Side-chain choices for a minibinder against a fungal HMG box

The surface this binder covers lies mostly on the helices of an HMG box, a small fold best known for binding DNA. It offers a hydrophobic patch of leucine, tyrosine and methionine, an exposed phenylalanine, and a stretch of helix where glycines leave the backbone open to approach. Lysines, arginines and an aspartate lie around these features. The binder is a 93-residue miniprotein that meets them with its first and third helices.

Target sequence: MPKDSTKVSKRATKEEGKQRRSKKDKSGPKRGLSAYMFFSQENRAQIKEDNPDASFGTIGKLLGDKWKNMTDDDKAPYVAKANADKERYEAEKKAYAGTN

Starting binder sequence: SKISYAIADIGQAIAQLEEPRREEGVDMAEEALKDNPELRDRFRAEYMAARREGAKGPTRKDILRARRVLEEEEKYPKERRRLIRVLEFLLAQ

Predicted structure:
């Protein structure tokens, strides 16, 4: 488990919108996953099963193609996961920034 | 689009680098795609999958092909220029 000096706090919202802090701060909370990233993680195994001869790189390209051709309704569950994860990230970021 | 395939190759190639070169590559790709979240998400997904699986990425010939594709891209002039720099960084490794 990477160590994390995280502490609970509710302050520091006014500076976070500017994104002026180093993006290399590894002690902070993890950024949220996007809808495509949830889709990719959850569907990579199925794409590999459906295409047993495909290389790793080809599987990645197939995932991108599938996402591109999906309807908004098909994407909705992944968008919901991404929104929830964004809320988690924002809450943790506020708590972390308040301890620095 | 062909640019999104090049971006997937970039994600997979960066995942194979040793530190600190891997962190440099990630920073360059994130900066290159800062204005196009869809393409950035594509990069992140492929990078994370390749890191998780330890898979072999594109060959040097694949990277050269990706660069030629980007040199002809007209829709994304800022991303094209920045991503060509990422590909040149990868070729130098």
């Amino acid at each position: 488990m990477p160590k994390d000096s995280t502490k609970v706090s509710k302050r520091a919202t006014k500076e976070e919108g500017k994104q002026r802090r180093s993006k290399k701060d590894k002690s902070g909370p993890k950024r949220g996953l996007s809808a495509y990233m949830f889709f990719s993680q959850e569907n990579r195994a199925q794409i590999k099963e459906d295409n047993p001869d495909a290389s790793f790189g080809t599987i990645g390209k197939l995932l991108g193609d599938k996402w591109k051709n999906m309807t908004d309704d098909d994407k909705a569950p992944y968008v919901a996961k991404a929104n929830a994860d964004k809320e988690r990230y924002e809450a943790e970021k506020k708590a972390y920034a308040g301890t620095n | 689009s062909k640019i999104s395939y090049a971006i997937a190759d970039i994600g997979q190639a960066i995942a194979q680098l040793e530190e600190p070169r891997r962190e440099e590559g990630v920073d360059m790709a994130e900066e290159a795609l800062k204005d196009n979240p869809e393409l950035r998400d594509r990069f992140r997904a492929e990078y994370m999958a390749a890191r998780r699986e330890g898979a072999k990425g594109p060959t040097r010939k694949d990277i050269l092909r990706a660069r030629r594709v980007l040199e002809e891209e007209e829709k994304y002039p800022k991303e094209r220029r920045r991503l060509i720099r990422v590909l040149e960084f990868l070729l130098a490794q």

All structures here are predictions, and the designs are ranked by a computational score, not by experiment. Each variant is made from the best design so far and compared with it.

At the start, binder helix 3 supplies most of the interface, running from target Ser34, Tyr36 and Met37 to target Arg44, Lys48 and Phe56. Helix 1 reaches target Phe56, Lys61 and Asp65. Both chains have an arginine at position 44, so keep track of which is meant. In the close-ups, old side chains are gray, new ones orange and target residues blue. Where a variant could not be placed reliably, its picture only illustrates the edit.

Begin with Y5L and A49L, made together. Binder Tyr5 lay against target Lys61 and Asp65 and hydrogen-bonded to the aspartate, while binder Ala49 rested on target Arg44. The pair ranked far worse. The prediction could not place the variant with confidence, so there are no new contacts to read. Leucine cannot make tyrosine's hydrogen bond and needs more room than alanine, and either change could be responsible.

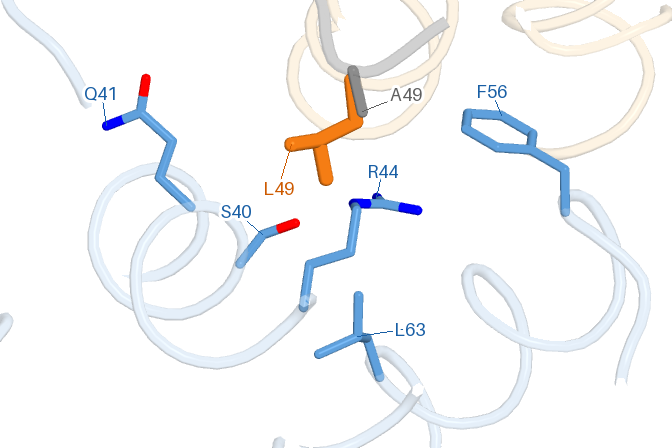
A49L laid onto the earlier design's pose, with target Ser40, Gln41, Arg44, Phe56 and Leu63. In every panel, a dashed line is a polar contact in that particular model; some don't hold up in repeat predictions, and the text doesn't count them.

A49V changes only the alanine that sat against target Arg44. It ranked far worse, and no reliable pose emerged. Valine branches right beside the backbone, which makes it both wider than alanine and less comfortable in a helix. A plausible reading is that the chains approach too closely here for the extra methyl groups.

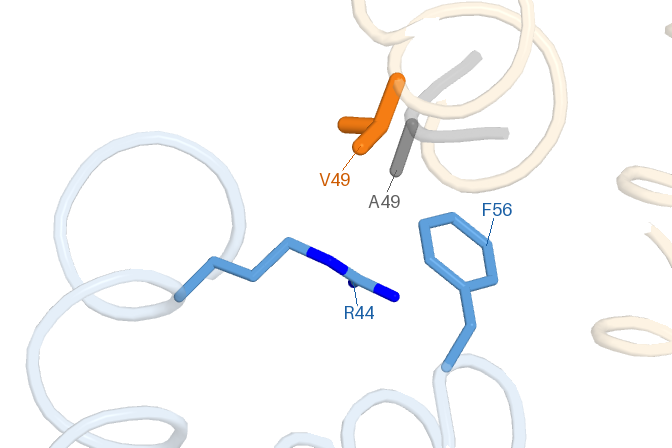
A49V with target Arg44 and Phe56.

Next, A49V is combined with Q12G. Binder Gln12 leaned on target Phe56, and Ala49 on target Arg44. This variant ranked worse than the starting design, again with an uncertain placement. Glycine removes the side chain that met the ring and tends to loosen a helix. The fall was smaller than with A49V alone, a difference that no contact explains.

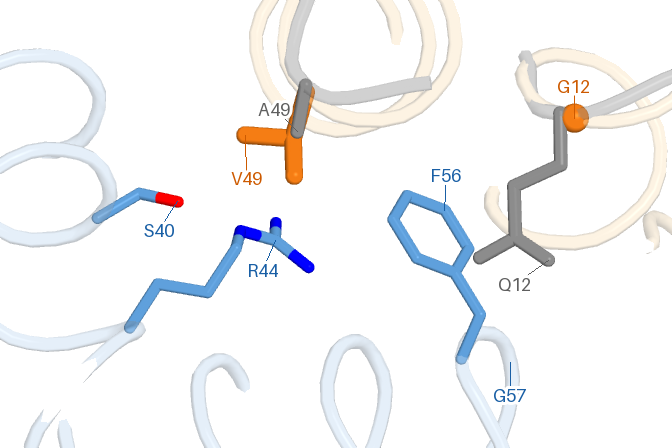
A49V and Q12G laid onto the earlier design's pose, with target Ser40, Arg44, Phe56 and Gly57.

A45W puts tryptophan where binder Ala45 nestled against target Tyr36 and Met37. It ranked far worse, and the complex was no longer predicted confidently. Tyrosine and methionine are good chemical partners for an indole ring, but there must also be space for it. If a methyl group already reaches them, tryptophan would probably push the helix away.

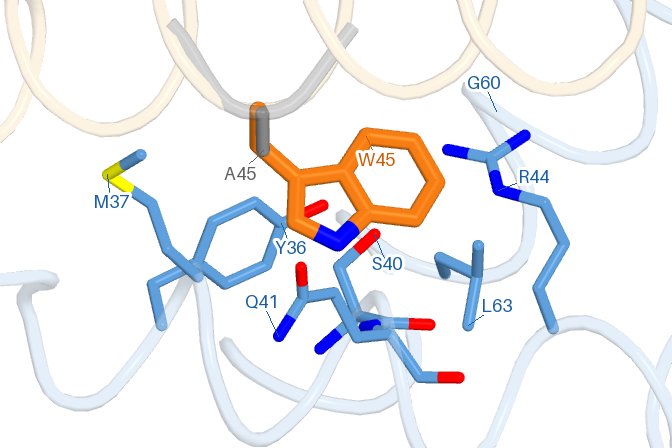
A45W laid onto the earlier design's pose, with target Tyr36, Met37, Ser40, Gln41, Arg44, Gly60 and Leu63.

D41N turns an acid into its amide. Binder Asp41 touched Ser34, in a target loop, and formed a hydrogen bond with it. The variant ranked far worse and had no dependable position on the target. Since the size barely changes, the charge is the likely issue: asparagine can still hydrogen-bond, but a carboxylate is a stronger acceptor and complements a target rich in basic residues.

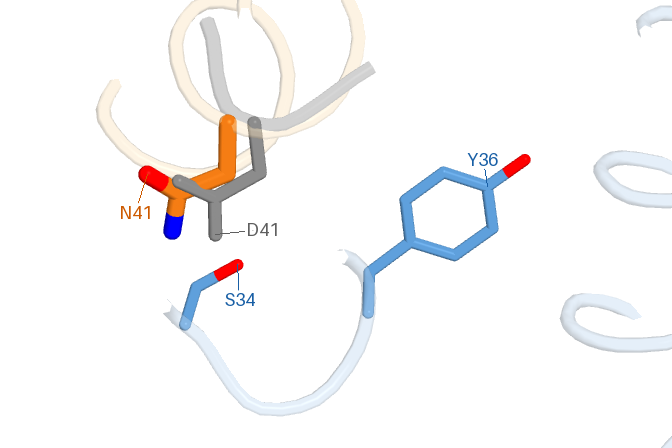
D41N laid onto the earlier design's pose, with target Ser34 and Tyr36.

D9M and A45I alter both contacting helices. Binder Asp9 formed a salt bridge with target Lys61, and Ala45 sat on target Tyr36 and Met37. The combination ranked far worse, leaving no trustworthy contacts to inspect. Crowding by isoleucine would agree with the tryptophan result, but the edit at 9 also removes a charge, and the effects cannot be separated.

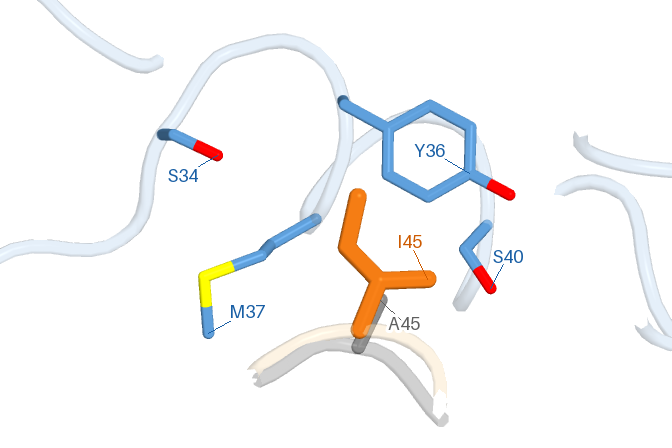
A45I laid onto the earlier design's pose, with target Ser34, Tyr36, Met37 and Ser40.

A49Q offers a flexible, polar side chain in place of the methyl group touching target Arg44. It ranked far worse. In principle glutamine could accept a hydrogen bond from arginine, but the prediction found no convincing arrangement. With chemically different replacements both ranking lower on their own, limited space is the simplest inference for position 49.

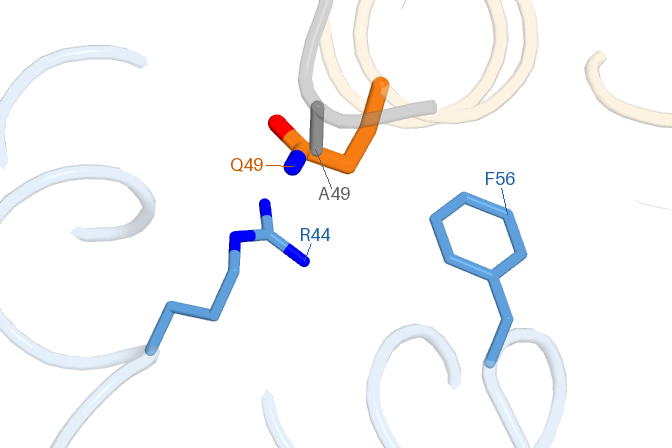
A49Q with target Arg44 and Phe56.

S1R and K56G both fall outside the binder's helices. Ser1 had no consistent contact with the target, and binder Lys56 only grazed target Phe56. The variant ranked far worse and could not be docked with any certainty. The old contacts do not explain this. Glycine might loosen the loop after helix 3, or arginine might be unwelcome near a basic surface, but neither was tried alone.

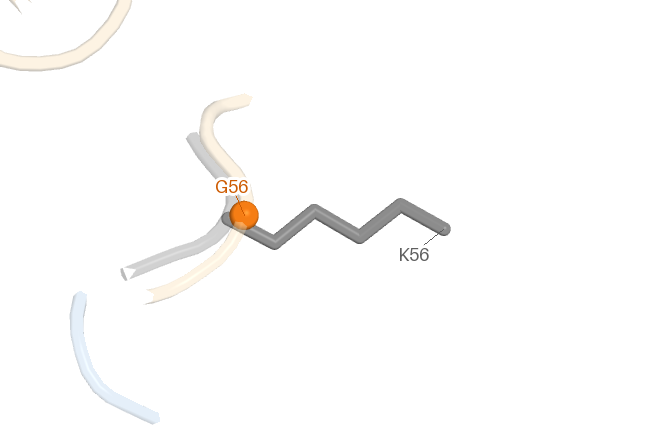
K56G laid onto the earlier design's pose, with no target residue near enough to draw.

A45M returns to the alanine lying on target Tyr36 and Met37, this time with an unbranched hydrophobic chain. It ranked far worse, with the binder's placement left in doubt. Methionine adapts to awkward spaces more readily than tryptophan or isoleucine, so this result suggests that there is little spare room at position 45.

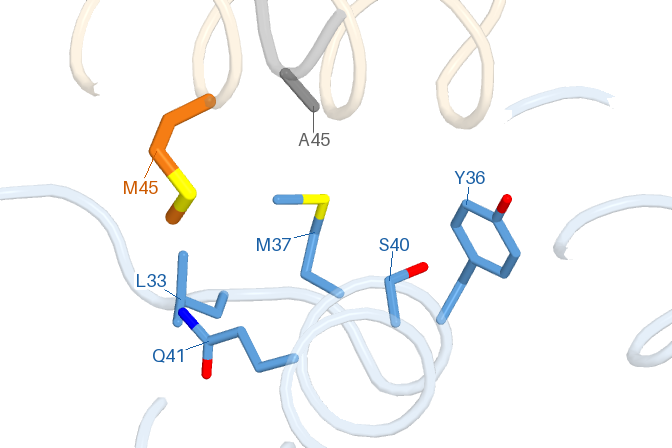
A45M with target Leu33, Tyr36, Met37, Ser40 and Gln41.

E46R reverses a charge on helix 3. Binder Glu46 made a salt bridge to target Arg44 and lay over target Gly60. The reversal ranked far worse, and no secure pose was found. It would put one arginine opposite another, probably exchanging attraction for repulsion in the middle of the interface.

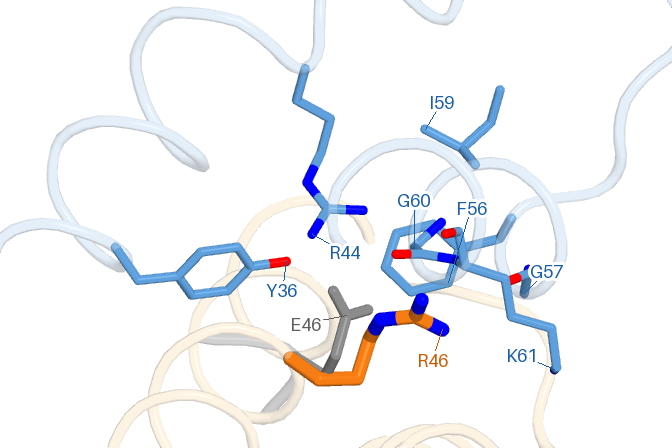
E46R laid onto the earlier design's pose, with target Tyr36, Arg44, Phe56, Gly57, Ile59, Gly60 and Lys61.

R44V concerns the binder's own Arg44, which rested on target Met37 while bringing its positive charge near target Arg31. The edit ranked worse. Valine kept the contact with Met37 and removed the pairing of like charges, so the contacts alone do not account for the decline. Perhaps valine's poorer fit to a helix, or its shorter reach, outweighed the electrostatic relief.

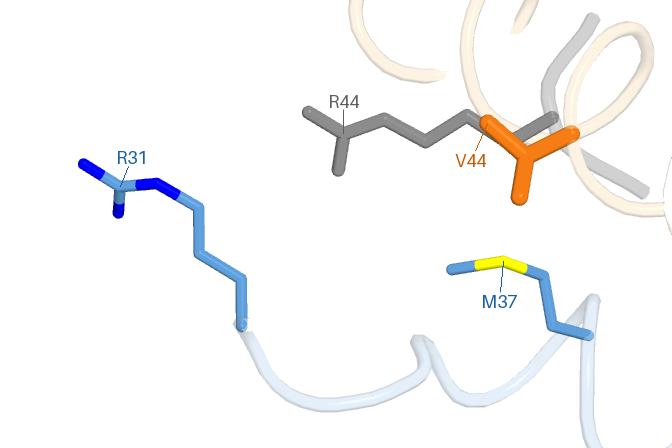
Binder R44V with target Arg31 and Met37.

E53Q and A55L sit at the end of helix 3 and in the following loop. Binder Glu53 paired with target Lys48 in a salt bridge, and both it and Ala55 touched target Phe56. Together the edits ranked far worse, giving no well-defined complex. Glutamine gives up the charge pairing and leucine may crowd the phenylalanine, though this trial cannot say which matters more.

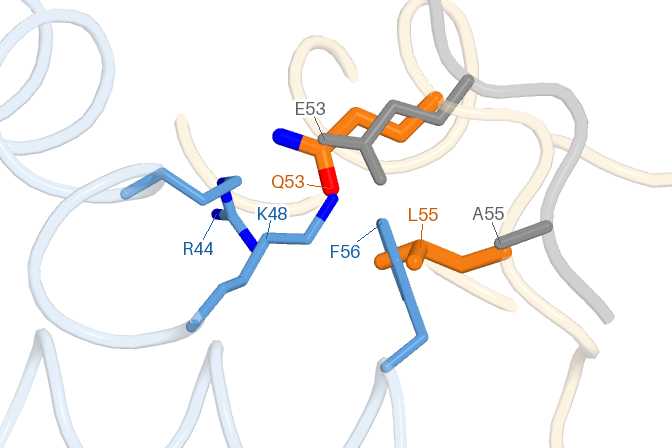
E53Q and A55L laid onto the earlier design's pose, with target Arg44, Lys48 and Phe56.

R42E introduces an acid where binder Arg42 stretched across target Tyr36 and Gly64. It ranked far worse, and the pose became unreliable. Although the target is positive overall, these particular neighbors present an aromatic ring and bare backbone. Arginine's long chain can lie along such a surface, whereas glutamate probably brings a strongly hydrated charge too close to it.

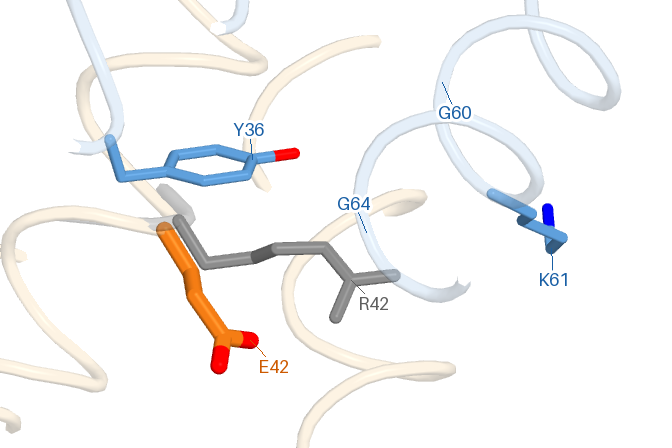
R42E laid onto the earlier design's pose, with target Tyr36, Gly60, Lys61 and Gly64.

S4F places an aromatic ring near the beginning of helix 1, where binder Ser4 made no lasting contact with the target. It ranked better and became the running best. Phe4 made no lasting contact either, although elsewhere binder Arg44 was no longer close to target Arg31. A slight change in how the binder sits may have helped, but no direct contact explains the gain.

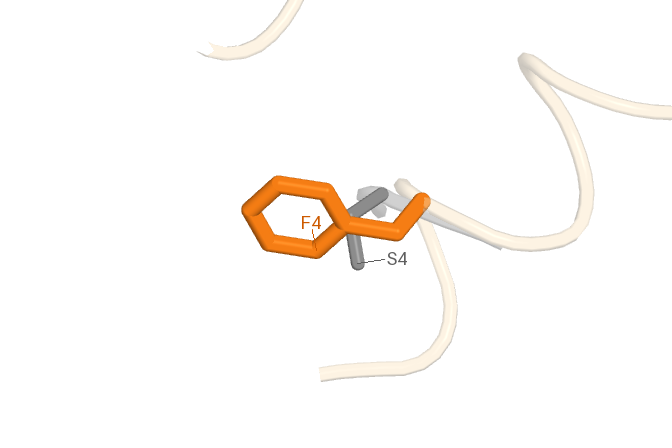
S4F, with no target residue near enough to draw.

K2N and D9I are made on this new background. Neither binder Lys2 nor Asp9 consistently touched the target here, so the starting salt bridge from Asp9 was no longer a steady feature. The pair ranked far better and took the lead. Ile9 now lay on target Gly57, and Asn2 brushed target Lys61. Binder Phe4 settled against target Lys61 and Gly64, and Ser1 gained a backbone hydrogen bond with target Asp65. In exchange, binder Tyr5 lost its hydrogen bond to Asp65, Arg42 its packing on target Gly64, and Glu53 its contact with target Phe56.

Helix 1 appears to have reseated. A glycine in a target helix leaves a shallow hollow that a hydrophobic side chain can cover, and removing a binder lysine may ease repulsion near target Lys61. Both ideas are reasonable, so the credit belongs to the pair.

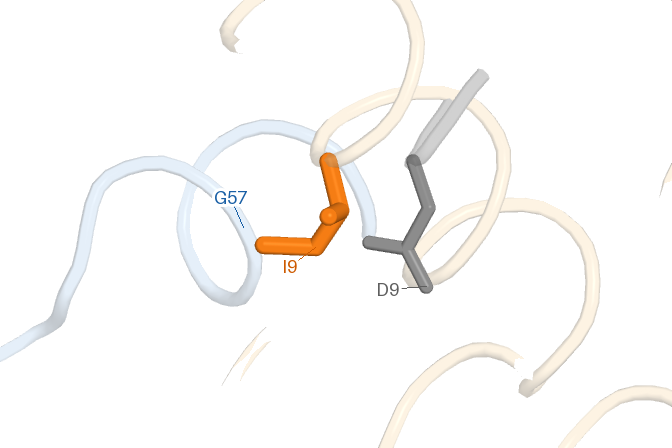
D9I with target Gly57.

D41L substitutes a hydrophobic residue for binder Asp41, which still touched and hydrogen-bonded to target Ser34. It ranked far worse than the new best, with no credible placement. Leucine is branched much like aspartate but its side chain cannot hydrogen-bond. Taken with the asparagine result, this points to a preference for the carboxylate itself.

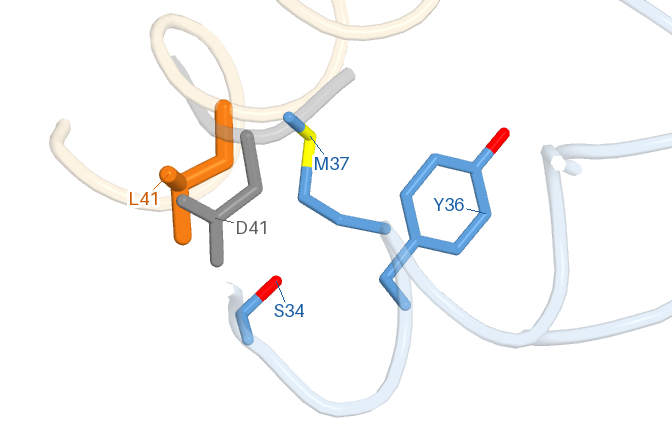
D41L with target Ser34, Tyr36 and Met37.

Y5L is now tried alone. By this stage binder Tyr5 covered target Gly57 and Lys61, without its original hydrogen bond. The variant ranked about the same, so the tyrosine design stayed in front. Leu5 reached the same target residues, although the contact between binder Ile9 and Gly57 dropped out. In this setting position 5 seems to need mainly nonpolar bulk. That casts suspicion on A49L in the first trial, with the caution that the background has since changed.

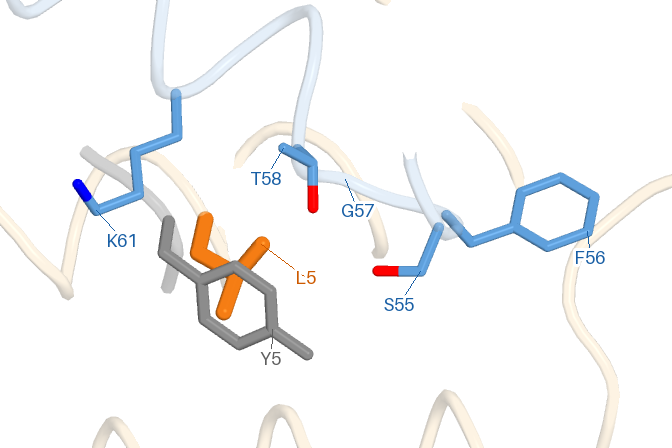
Y5L with target Ser55, Phe56, Gly57, Thr58 and Lys61.

Y5F with D41L removes the hydroxyl from the ring over target Gly57 and Lys61, along with the carboxylate bonded to target Ser34. The combination ranked far worse, and its interface could not be read with confidence. D41L alone produced a similar fall and is sufficient to explain this one, so we learn little about phenylalanine at position 5.

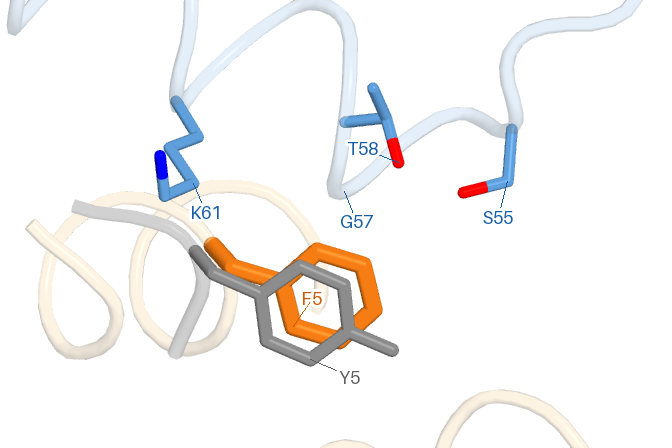
Y5F with target Ser55, Gly57, Thr58 and Lys61.

R42M replaces binder Arg42, which at this point lay against target Tyr36 and hydrogen-bonded to the backbone of target Gly64. It ranked better and became the new best. Met42 gave up that hydrogen bond, kept Tyr36 and added packing against target Lys68. Binder Glu38 also gained a hydrogen bond to target Trp67, and binder Ala8 came against target Phe56. Methionine probably preserves the useful nonpolar length of arginine while removing a positive charge beside a lysine. Glutamate, on the earlier background, also removed that charge but ranked far worse, which suggests that nonpolar character matters here.

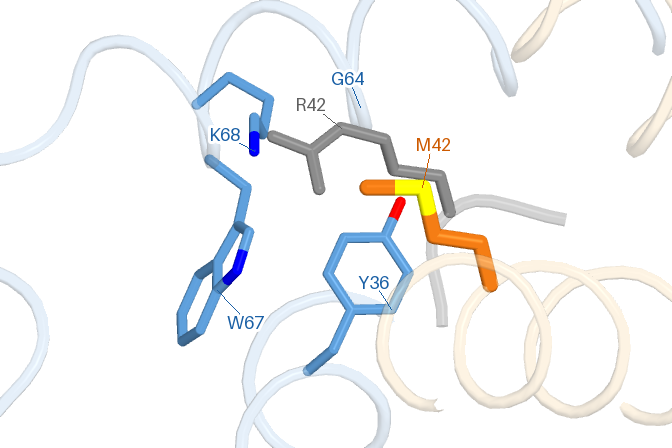
R42M with target Tyr36, Gly64, Trp67 and Lys68.

The best design overall carries K2N, S4F, D9I and R42M. It ranked far better than the start, and its interface is predicted with confidence.

Final binder sequence: SNIFYAIAIIGQAIAQLEEPRREEGVDMAEEALKDNPELRDMFRAEYMAARREGAKGPTRKDILRARRVLEEEEKYPKERRRLIRVLEFLLAQ

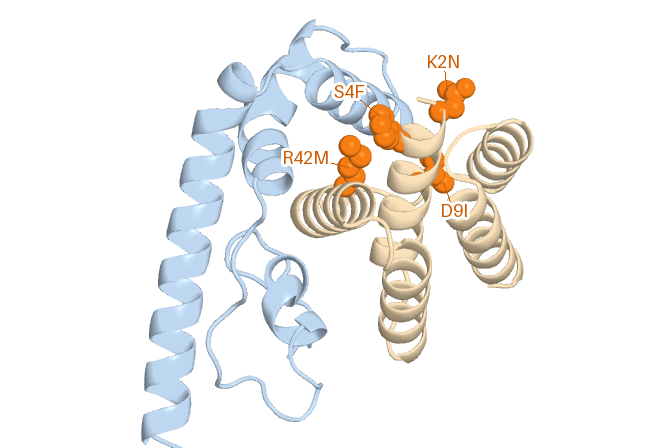
The whole final complex, with the target pale blue, the binder pale orange and the side chains that differ from the start as orange spheres.

For this target, the predictions favor a helix 3 that lies close to the surface, with small residues at its center. Binder Ala45 meets target Tyr36 and Met37, and Ala49 meets target Arg44 and Phe56. Every variant that enlarged either alanine ranked lower. Longer side chains suit the flanks: binder Met42 lies on target Tyr36 and Lys68, and binder Arg44, on target Met37, was preferred to valine. Binder Met48 covers target Glu16, Leu33 and Met37, and Ala50 touches target Phe56, though neither position was varied.

They also favor acids that face specific partners. The clearest cases are binder Asp41 with target Ser34 and binder Glu46 with target Arg44, each supported by single edits. Binder Glu53 pairs with target Lys48 but was changed only alongside another residue, while binder Glu38, which reaches target Trp67 and Lys68, was never changed.

Along helix 1, the favored design spreads nonpolar side chains over the target's glycine-rich helix. Binder Phe4 covers target Lys61, Gly64, Asp65 and Lys68. Binder Tyr5, Ala8 and Ile9 gather around target Gly57, with leucine ranking about as well at 5, and Ala8 and Gln12 meet target Phe56. The predictions therefore favor hydrophobic cover on helix 1 and at position 42, while arguing against added bulk at 45 or 49, loss of the carboxylate at 41, a positive charge at 46, or an acid at 42.